# Edits to a Minibinder Against a Bacterial Cupin Type-2 Domain

## Target and site

The target is a cupin type-2 domain-containing protein from the Terrabacteria group; cupins are a large family built on a β-barrel fold. Every structure here is a computed model, and every verdict on binding comes from a predicted interface score, not from a measurement.

Target sequence: MPHTVITDLAETVTIQPGAVVSKVVHRDEDLDISVFGFDAGEALTEHTASRTAIVQVLEGRLRFTADGEDLDAGPGFWLHMTPGTPHALEAVEPTLMLLTLVRPA

The site combines strands and loops. Its strands offer greasy residues such as Val20, Val21, Val24, Phe36 and Leu44, along with charged ones such as Lys23, Arg27 and Glu42. Its loops contribute Thr45, His47, Ala49, Ser50, Arg51 and Arg103.

The binder is a 76-residue minibinder.

Starting binder sequence: MSNFELFEKLKEIAEKYKDYDGVRVEKKPDGTVYMYVENDDLKMKFEPPTFVVERASKKGKELASKILFLFLELLN

The predicted pose of the binder on its target:
Amino acid sequence: MPHTVITDLAETVTIQPGAVVSKVVHRDEDLDISVFGFDAGEALTEHTASRTAIVQVLEGRLRFTADGEDLDAGPGFWLHMTPGTPHALEAVEPTLMLLTLVRPA
Amino acid sequence: MSNFELFEKLKEIAEKYKDYDGVRVEKKPDGTVYMYVENDDLKMKFEPPTFVVERASKKGKELASKILFLFLELLN
């Protein structure tokens, strides 16, 4: 099977003033990879996902809430959420976030 | 969720907000679904693989998050 390389995920999305930008940068039968760009103060309100999710921060900082727990999500943050985990997030500063959604077997 | 299912769900959302000026859902010839909202509460563009929320009031943020949640279930 072929492999896929993205040498700089941070270059796939530009943070726009007052905006949330997202882009699907890779998709295959196993998983989806999306990069999100949040300007400072931008947020996603509480929701759940039907798939296993991994959240990582590439640059910046999020206030991330999962299962009612507030988490400080700076560069290097790695969070695994099972399907149905309630979560919300707000960018404390301009932030690039990586979202991996894993397809069920 | 297929592109057909996404189109039907976005049309349902748009019809629910039909008194909401500036809501439009388009199906492209290749089957890809685009959605646009531009009103006092929300300015957003869903043009796969990209989703942008350019401006949102508190009420608009709730709608944008709901739409984004639908897209995350289908974003591929």

Two binder segments do most of the work. Strand 4 and the loop before it run along target residues 20 to 24, largely through backbone hydrogen bonds. Helix 2 lays Leu68, Phe69 and Leu72 over the target's Phe36, Leu44 and His47, while binder Ser65 and Glu73 hydrogen-bond to the loops and Asn76, at the chain's end, reaches Arg27 and Arg103.

## F69Y + E73D

This mutant changes two helix 2 positions, and is likely neither a tighter nor a looser binder than the current lead, the starting design. Phe69 rests against the target's His47. Tyr69 keeps that contact, adds Leu44 and forms a hydrogen bond to His47. Glu73 hydrogen-bonds to both the side chain and the backbone of Ser50, whereas Asp73 only grazes Ala49 and Ser50. Asp is one carbon shorter, which may explain its weaker reach. A gain at 69 may offset a loss at 73, but the pair cannot show this. The lead is unchanged.

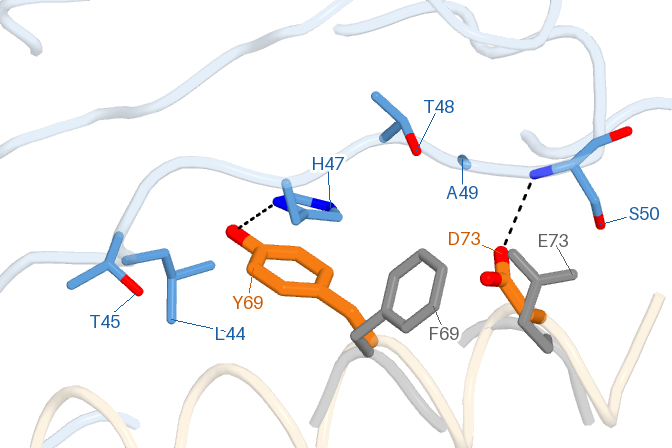
Close-up of F69Y and E73D near target residues Leu44, His47 and Ser50, with the old side chains gray, the new ones orange and the target's residues blue. Each close-up shows one of several predicted models, with close polar atoms joined by dashes; the discussion ignores those that don't recur across predictions.

## E73L

Here the same helix 2 glutamate becomes leucine. For binding to the target, E73L is predicted to be detrimental. Glu73 holds Ser50 by hydrogen bonds in the lead, while the model does not place Leu73 with confidence. The likely reason is polarity: a leucine side chain cannot hydrogen-bond to Ser50. The edit is dropped.

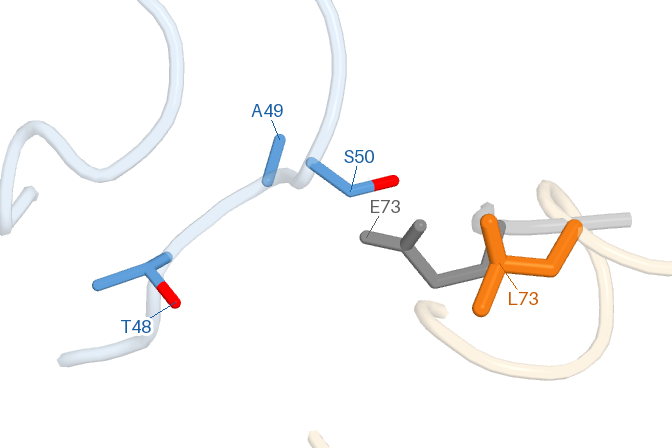
Close-up of E73L beside target residues Thr48, Ala49 and Ser50.

## N76H

Position 76 is the binder's last residue, in a loop. By the model's reckoning, the N76H mutant is as good a binder as the current lead. Asn76 hydrogen-bonds to the target's Arg27 and Arg103. His76 instead lies against Arg27, and its backbone hydrogen-bonds to Arg103. Both residues are polar and both keep the two arginines engaged, which may be why little changes. Asn76 stays.

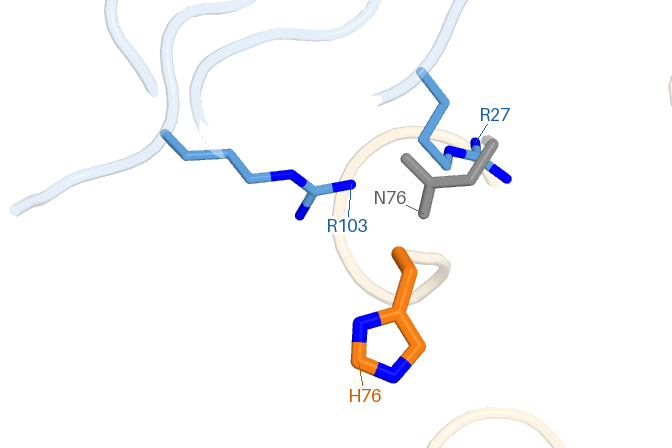
Close-up of N76H at target residues Arg27 and Arg103, with the old binder laid onto the new pose.

## R55L + K61G

This mutant alters the loop after strand 4 and a residue on helix 2. In terms of binding, it is a predicted step backward from the current lead. The original contacts are slight: Arg55 brushes the target's Gly18, and Lys61 brushes Gly41 and Glu42. Neither replacement is placed confidently. Both edits remove a positive charge close to the acidic Glu42, a plausible cost, though the two are not tested apart. Neither is kept.

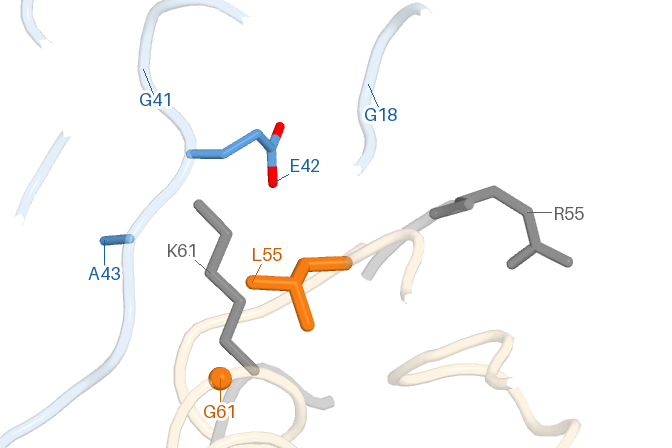
Close-up of R55L and K61G near target residues Gly18, Gly41, Glu42 and Ala43.

## P48D

Position 48 lies in the loop leading into strand 4. The P48D mutant is predicted to be an improvement on the current lead. Pro48 makes no lasting contact with the target, whereas Asp48 forms a salt bridge with Arg27. Opposite charges attract, and this is the likely source of the gain. P48D is carried forward.

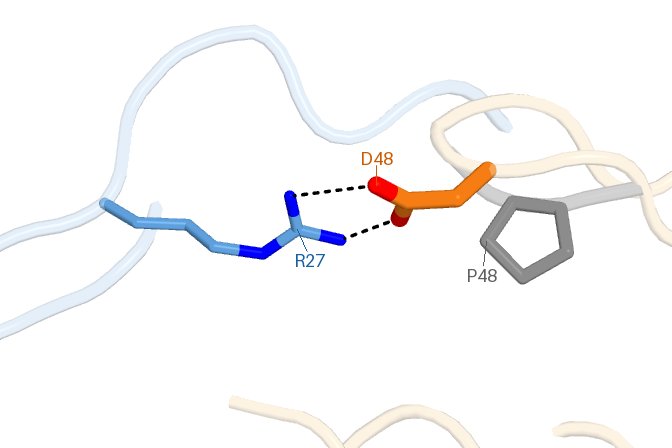
Close-up of P48D and the target's Arg27.

## L6K + F69M

One edit falls on helix 1, the other on helix 2. Carrying both, the binder is expected to form a stronger interaction with the target than the current lead does. Residue 6 has no steady contact with the target as either leucine or lysine. In this lead Phe69 covers Leu44 and His47; Met69 keeps His47 and exchanges Leu44 for Ala49. Methionine's slimmer, flexible chain may fit here, but the contacts do not settle which edit helps. Both become part of the lead.

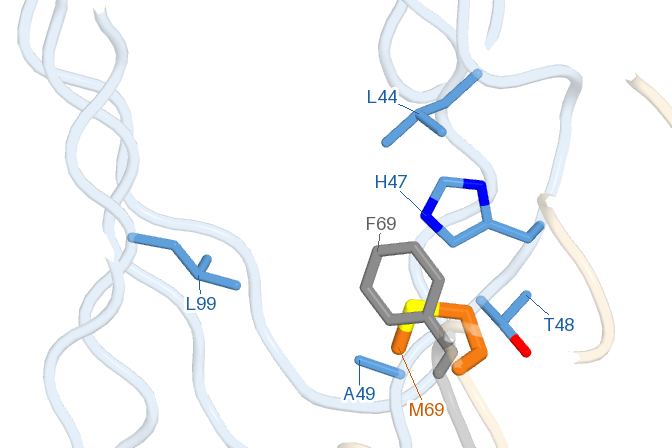
Close-up of F69M among target residues Leu44, His47, Ala49 and Leu99.

## E54A

Glu54 sits at the end of strand 4. E54A likely makes the binder neither tighter nor looser relative to the current lead. Glu54 merely skims the target's Gly18 and Ala19, while Ala54 gains a backbone-to-backbone hydrogen bond with Val20. The neighbouring loop shifts too. Asp48 loses its salt bridge with Arg27, and Pro49 loses both its contact with Lys23 and its backbone bond to Val24. In exchange, Thr50 takes up a backbone bond to Val24 and rests on it, and Phe51 now touches Val21. The gains and losses plausibly cancel. Glu54 remains.

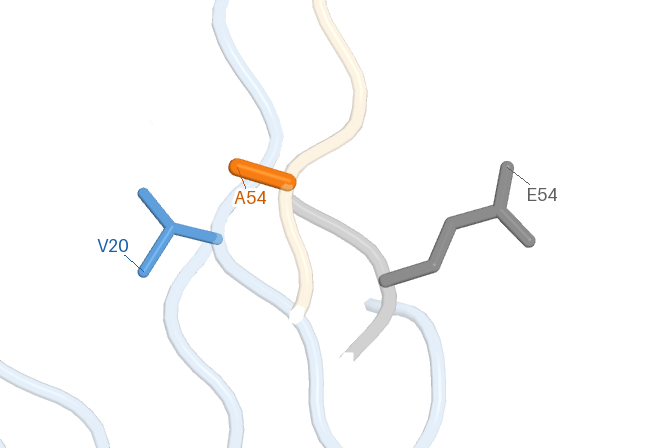
Close-up of E54A near the target's Val20, with the old binder laid onto the new pose.

## D48G

This edit revisits the loop position where Asp48 pairs with the target's Arg27. For binding, D48G is predicted to be detrimental. Gly48 has no steady target contact, and the salt bridge disappears. With no side chain, glycine cannot supply the negative charge, which fits the opposite result seen for P48D. Asp48 is retained.

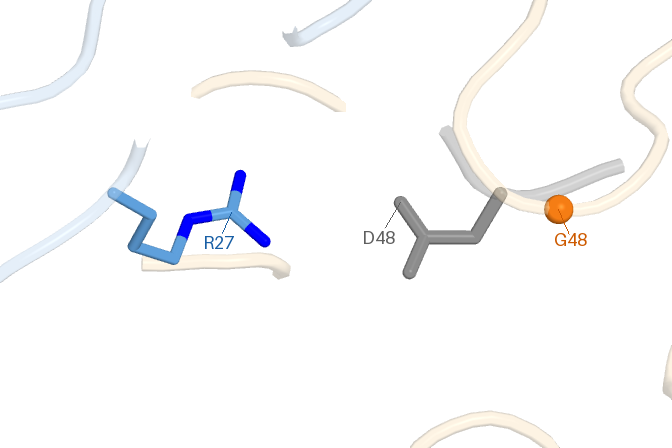
Close-up of D48G and the target's Arg27.

## F51I

Position 51 is in strand 4. By the model's reckoning, the F51I mutant is a stronger binder than the current lead. The residue's own contact is the same before and after, a backbone-to-backbone hydrogen bond with the target's Ser22. The differences lie elsewhere: Leu72 gains Phe36 and a backbone hydrogen bond to Arg51, Asn76 gains Val24, and Leu68 loses Leu44. Isoleucine is well suited to strands, which may help, but the contacts at 51 do not explain the result. Ile51 joins the lead.

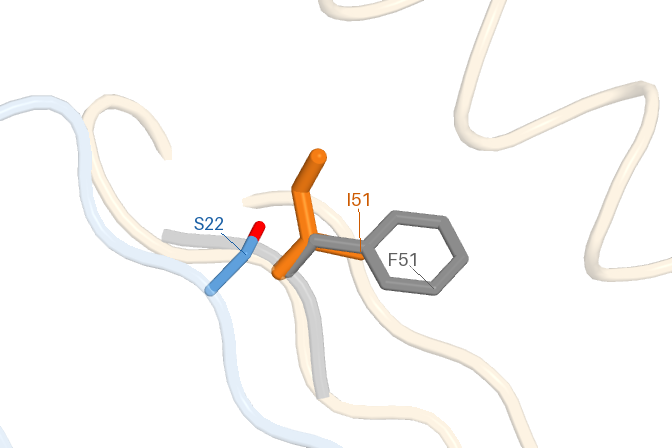
Close-up of F51I and the target's Ser22.

## L72W

Leu72 lies on helix 2, facing the target's greasy patch. In terms of binding, L72W is predicted to be a large step backward from the current lead. Trp72 still covers Phe36 and adds Leu101, but the backbone hydrogen bond to Arg51 is gone. Nearby, Leu68 loses Phe36, Glu73 loses Ala49 and Asn76 loses Val24. Tryptophan is much bulkier than leucine and probably disturbs its neighbours' fit. Leu72 is kept.

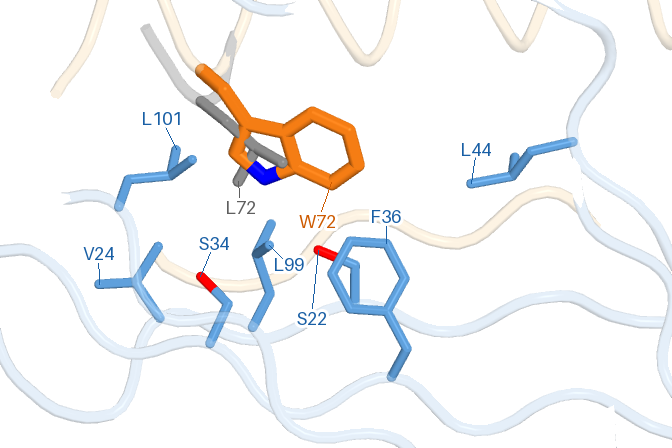
Close-up of L72W among target residues Phe36, Leu44, Leu99 and Leu101.

## E62D + L68V

Both edits shorten helix 2 side chains while keeping their character. For this mutant, no change from the current lead is predicted. Glu62 rests on the target's Thr45, and Asp62 hydrogen-bonds to it instead. Val68 lies on Phe36 just as Leu68 does. Since charge and greasiness are preserved, a neutral result is unsurprising. The lead stands.

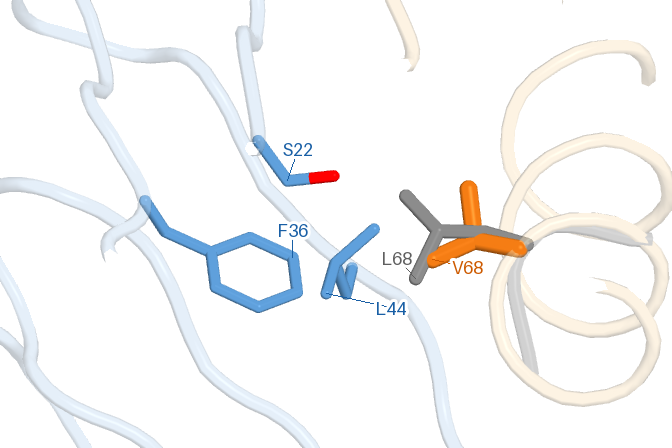
Close-up of L68V near target residues Ser22, Phe36 and Leu44.

## V53T + S65T

This mutant places threonine in strand 4 and in helix 2. Carrying the pair, the binder is expected to form a stronger interaction with the target than the current lead does. Thr53 keeps the backbone-to-backbone hydrogen bond that Val53 makes with Val20. Thr65 keeps Ser65's hydrogen bonds to the side chain and backbone of Thr45 and its contact with Leu44, and adds His47. Elsewhere, Arg55 gains a backbone bond with Gly18 and Leu68 regains Leu44, while Leu72 loses Phe36 and Asn76 loses Val24. Threonine's extra methyl group probably accounts for the added reach at 65, though the edits are not separated. Both are carried forward.

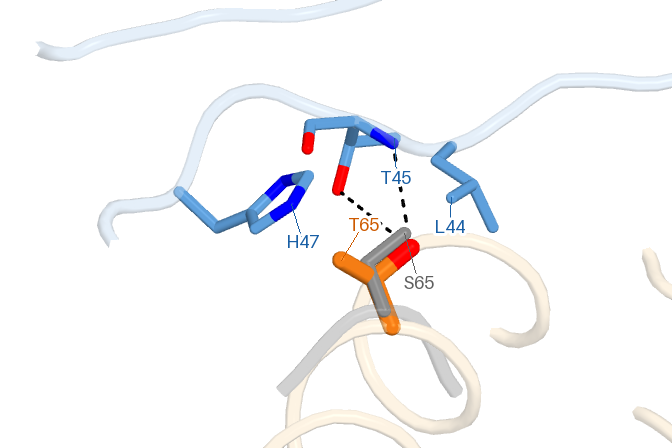
Close-up of S65T among target residues Leu44, Thr45 and His47.

## P49R + E73Q

One edit is in the loop before strand 4, the other on helix 2. The mutant is likely a much looser binder than the current lead. Arg49 keeps the backbone bond to Val24 and still touches that residue, but loses Lys23. Gln73 only skims Ser50, without Glu73's hydrogen bonds. The Asp48 salt bridge with Arg27 and the Arg55 bond with Gly18 also vanish, against one gain, a backbone hydrogen bond from Leu75 to Arg27. Arg49 adds positive charge near the target's Lys23, a likely penalty, but the share owed to each edit is unknown. Neither is adopted.

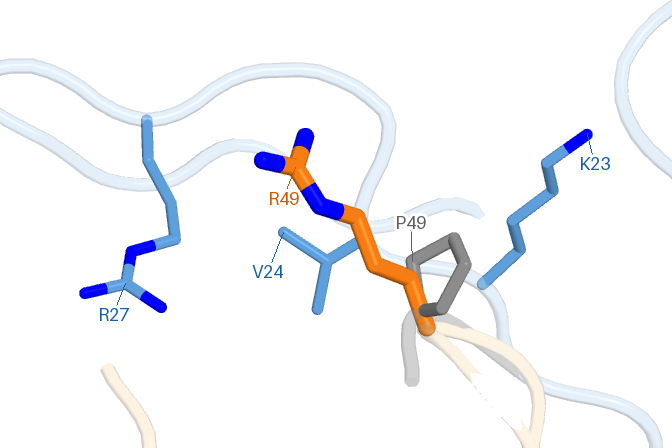
Close-up of P49R near target residues Lys23, Val24 and Arg27.

## T65I + N76Y

These edits touch helix 2 and the binder's final residue. For binding to the target, the pair is predicted to be detrimental. Ile65 still covers Leu44 and His47 but loses both hydrogen bonds to Thr45, as expected of a side chain with no hydroxyl. Tyr76 lies on Val24 and Arg27 and keeps the backbone bond to Arg103, yet gives up Asn76's hydrogen bond to Arg27 and its contact with Asp32. The Asp48 salt bridge is lost as well. The damage cannot be assigned to one edit, and the lead is unchanged.

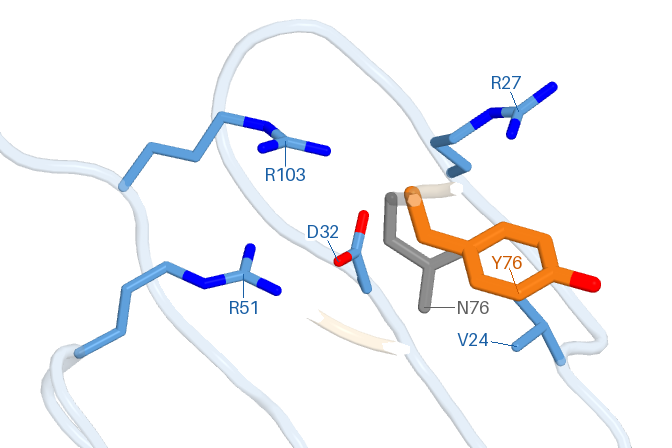
Close-up of N76Y near target residues Val24, Arg27, Asp32 and Arg103.

## D48N + E54N

Both edits replace an acid with asparagine, one before strand 4 and one at its end. By the model's reckoning, this mutant is a much weaker binder than the current lead. Asn48 has no steady contact, so the salt bridge with Arg27 is lost. Asn54 only grazes Gly18 and Ala19, where Glu54 rests on Ala19. Arg55 gains a salt bridge with Glu42, evidently not enough to compensate. Loss of negative charge at 48 is a likely contributor, in line with D48G, but E54N may add to it. Both acids stay.

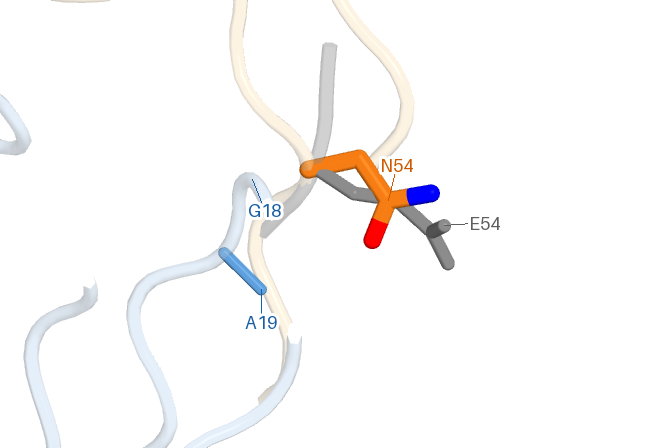
Close-up of E54N and target residues Gly18 and Ala19.

## E54A, on the newer lead

The earlier alanine edit returns, now alongside Ile51, Thr53 and Thr65. In terms of binding, it is a predicted step backward from the current lead. Ala54 again gains the backbone bond with Val20, Thr50 again replaces Pro49 in bonding to Val24, and the Asp48 salt bridge is again lost. Glu54 now has a firmer contact with Ala19 to lose, which may matter, but the contacts do not clearly explain why the same edit was neutral before. Glu54 is kept.

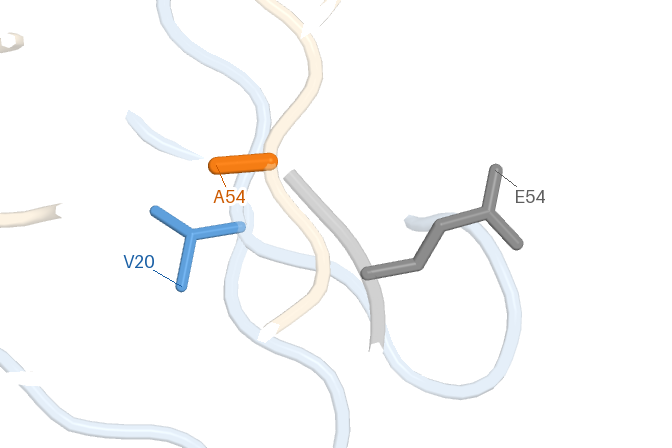
Close-up of E54A near the target's Val20, with the old binder laid onto the new pose.

## The best design

The overall best is the lead that carries L6K, P48D, F51I, V53T, S65T and F69M. It is predicted to bind far better than the starting design.

Final binder sequence: MSNFEKFEKLKEIAEKYKDYDGVRVEKKPDGTVYMYVENDDLKMKFEDPTIVTERASKKGKELATKILMLFLELLN

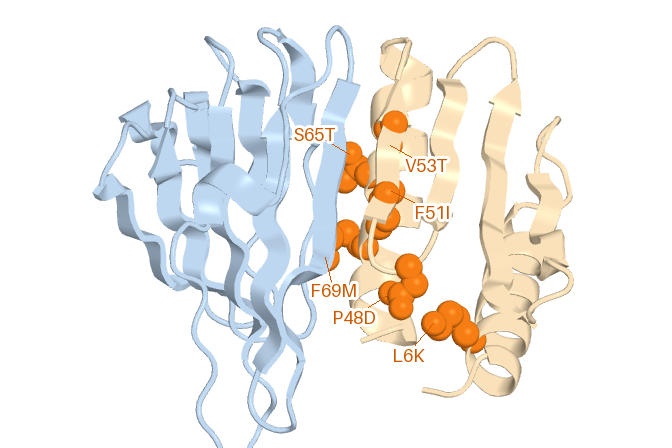
The whole final complex, with the target pale blue, the binder pale orange and the side chains that differ from the start shown as orange spheres.

## What this target wants from a binder

The predictions favor an acid at binder position 48, where aspartate pairs with the target's Arg27; proline, glycine and, within a pair, asparagine all fare worse. They also favor glutamate at 73 to hydrogen-bond with Ser50. Leucine is worse there, glutamine appears in a much weaker pair, and aspartate is tolerated only alongside F69Y.

On helix 2, position 65 appears to want a small side chain with a hydroxyl for Thr45, and threonine also reaches Leu44 and His47. Positions 68 and 72 call for modest greasy residues against the Phe36 region: valine seems acceptable at 68, while tryptophan at 72 is best avoided. Methionine at 69 belongs to an improved pair, so its own value remains open.

Strand 4 works mainly through its backbone, with isoleucine favored at 51 and threonine compatible at 53. Glutamate at 54 is the safer choice. Proline at 49, the positive charges at 55 and 61, and asparagine at 76 are also worth keeping, though the evidence is mostly from paired edits, and histidine at 76 looks equivalent. Above all, the predictions advise against losing the polar links to Arg27, Thr45 and Ser50 or forcing bulk into the greasy patch.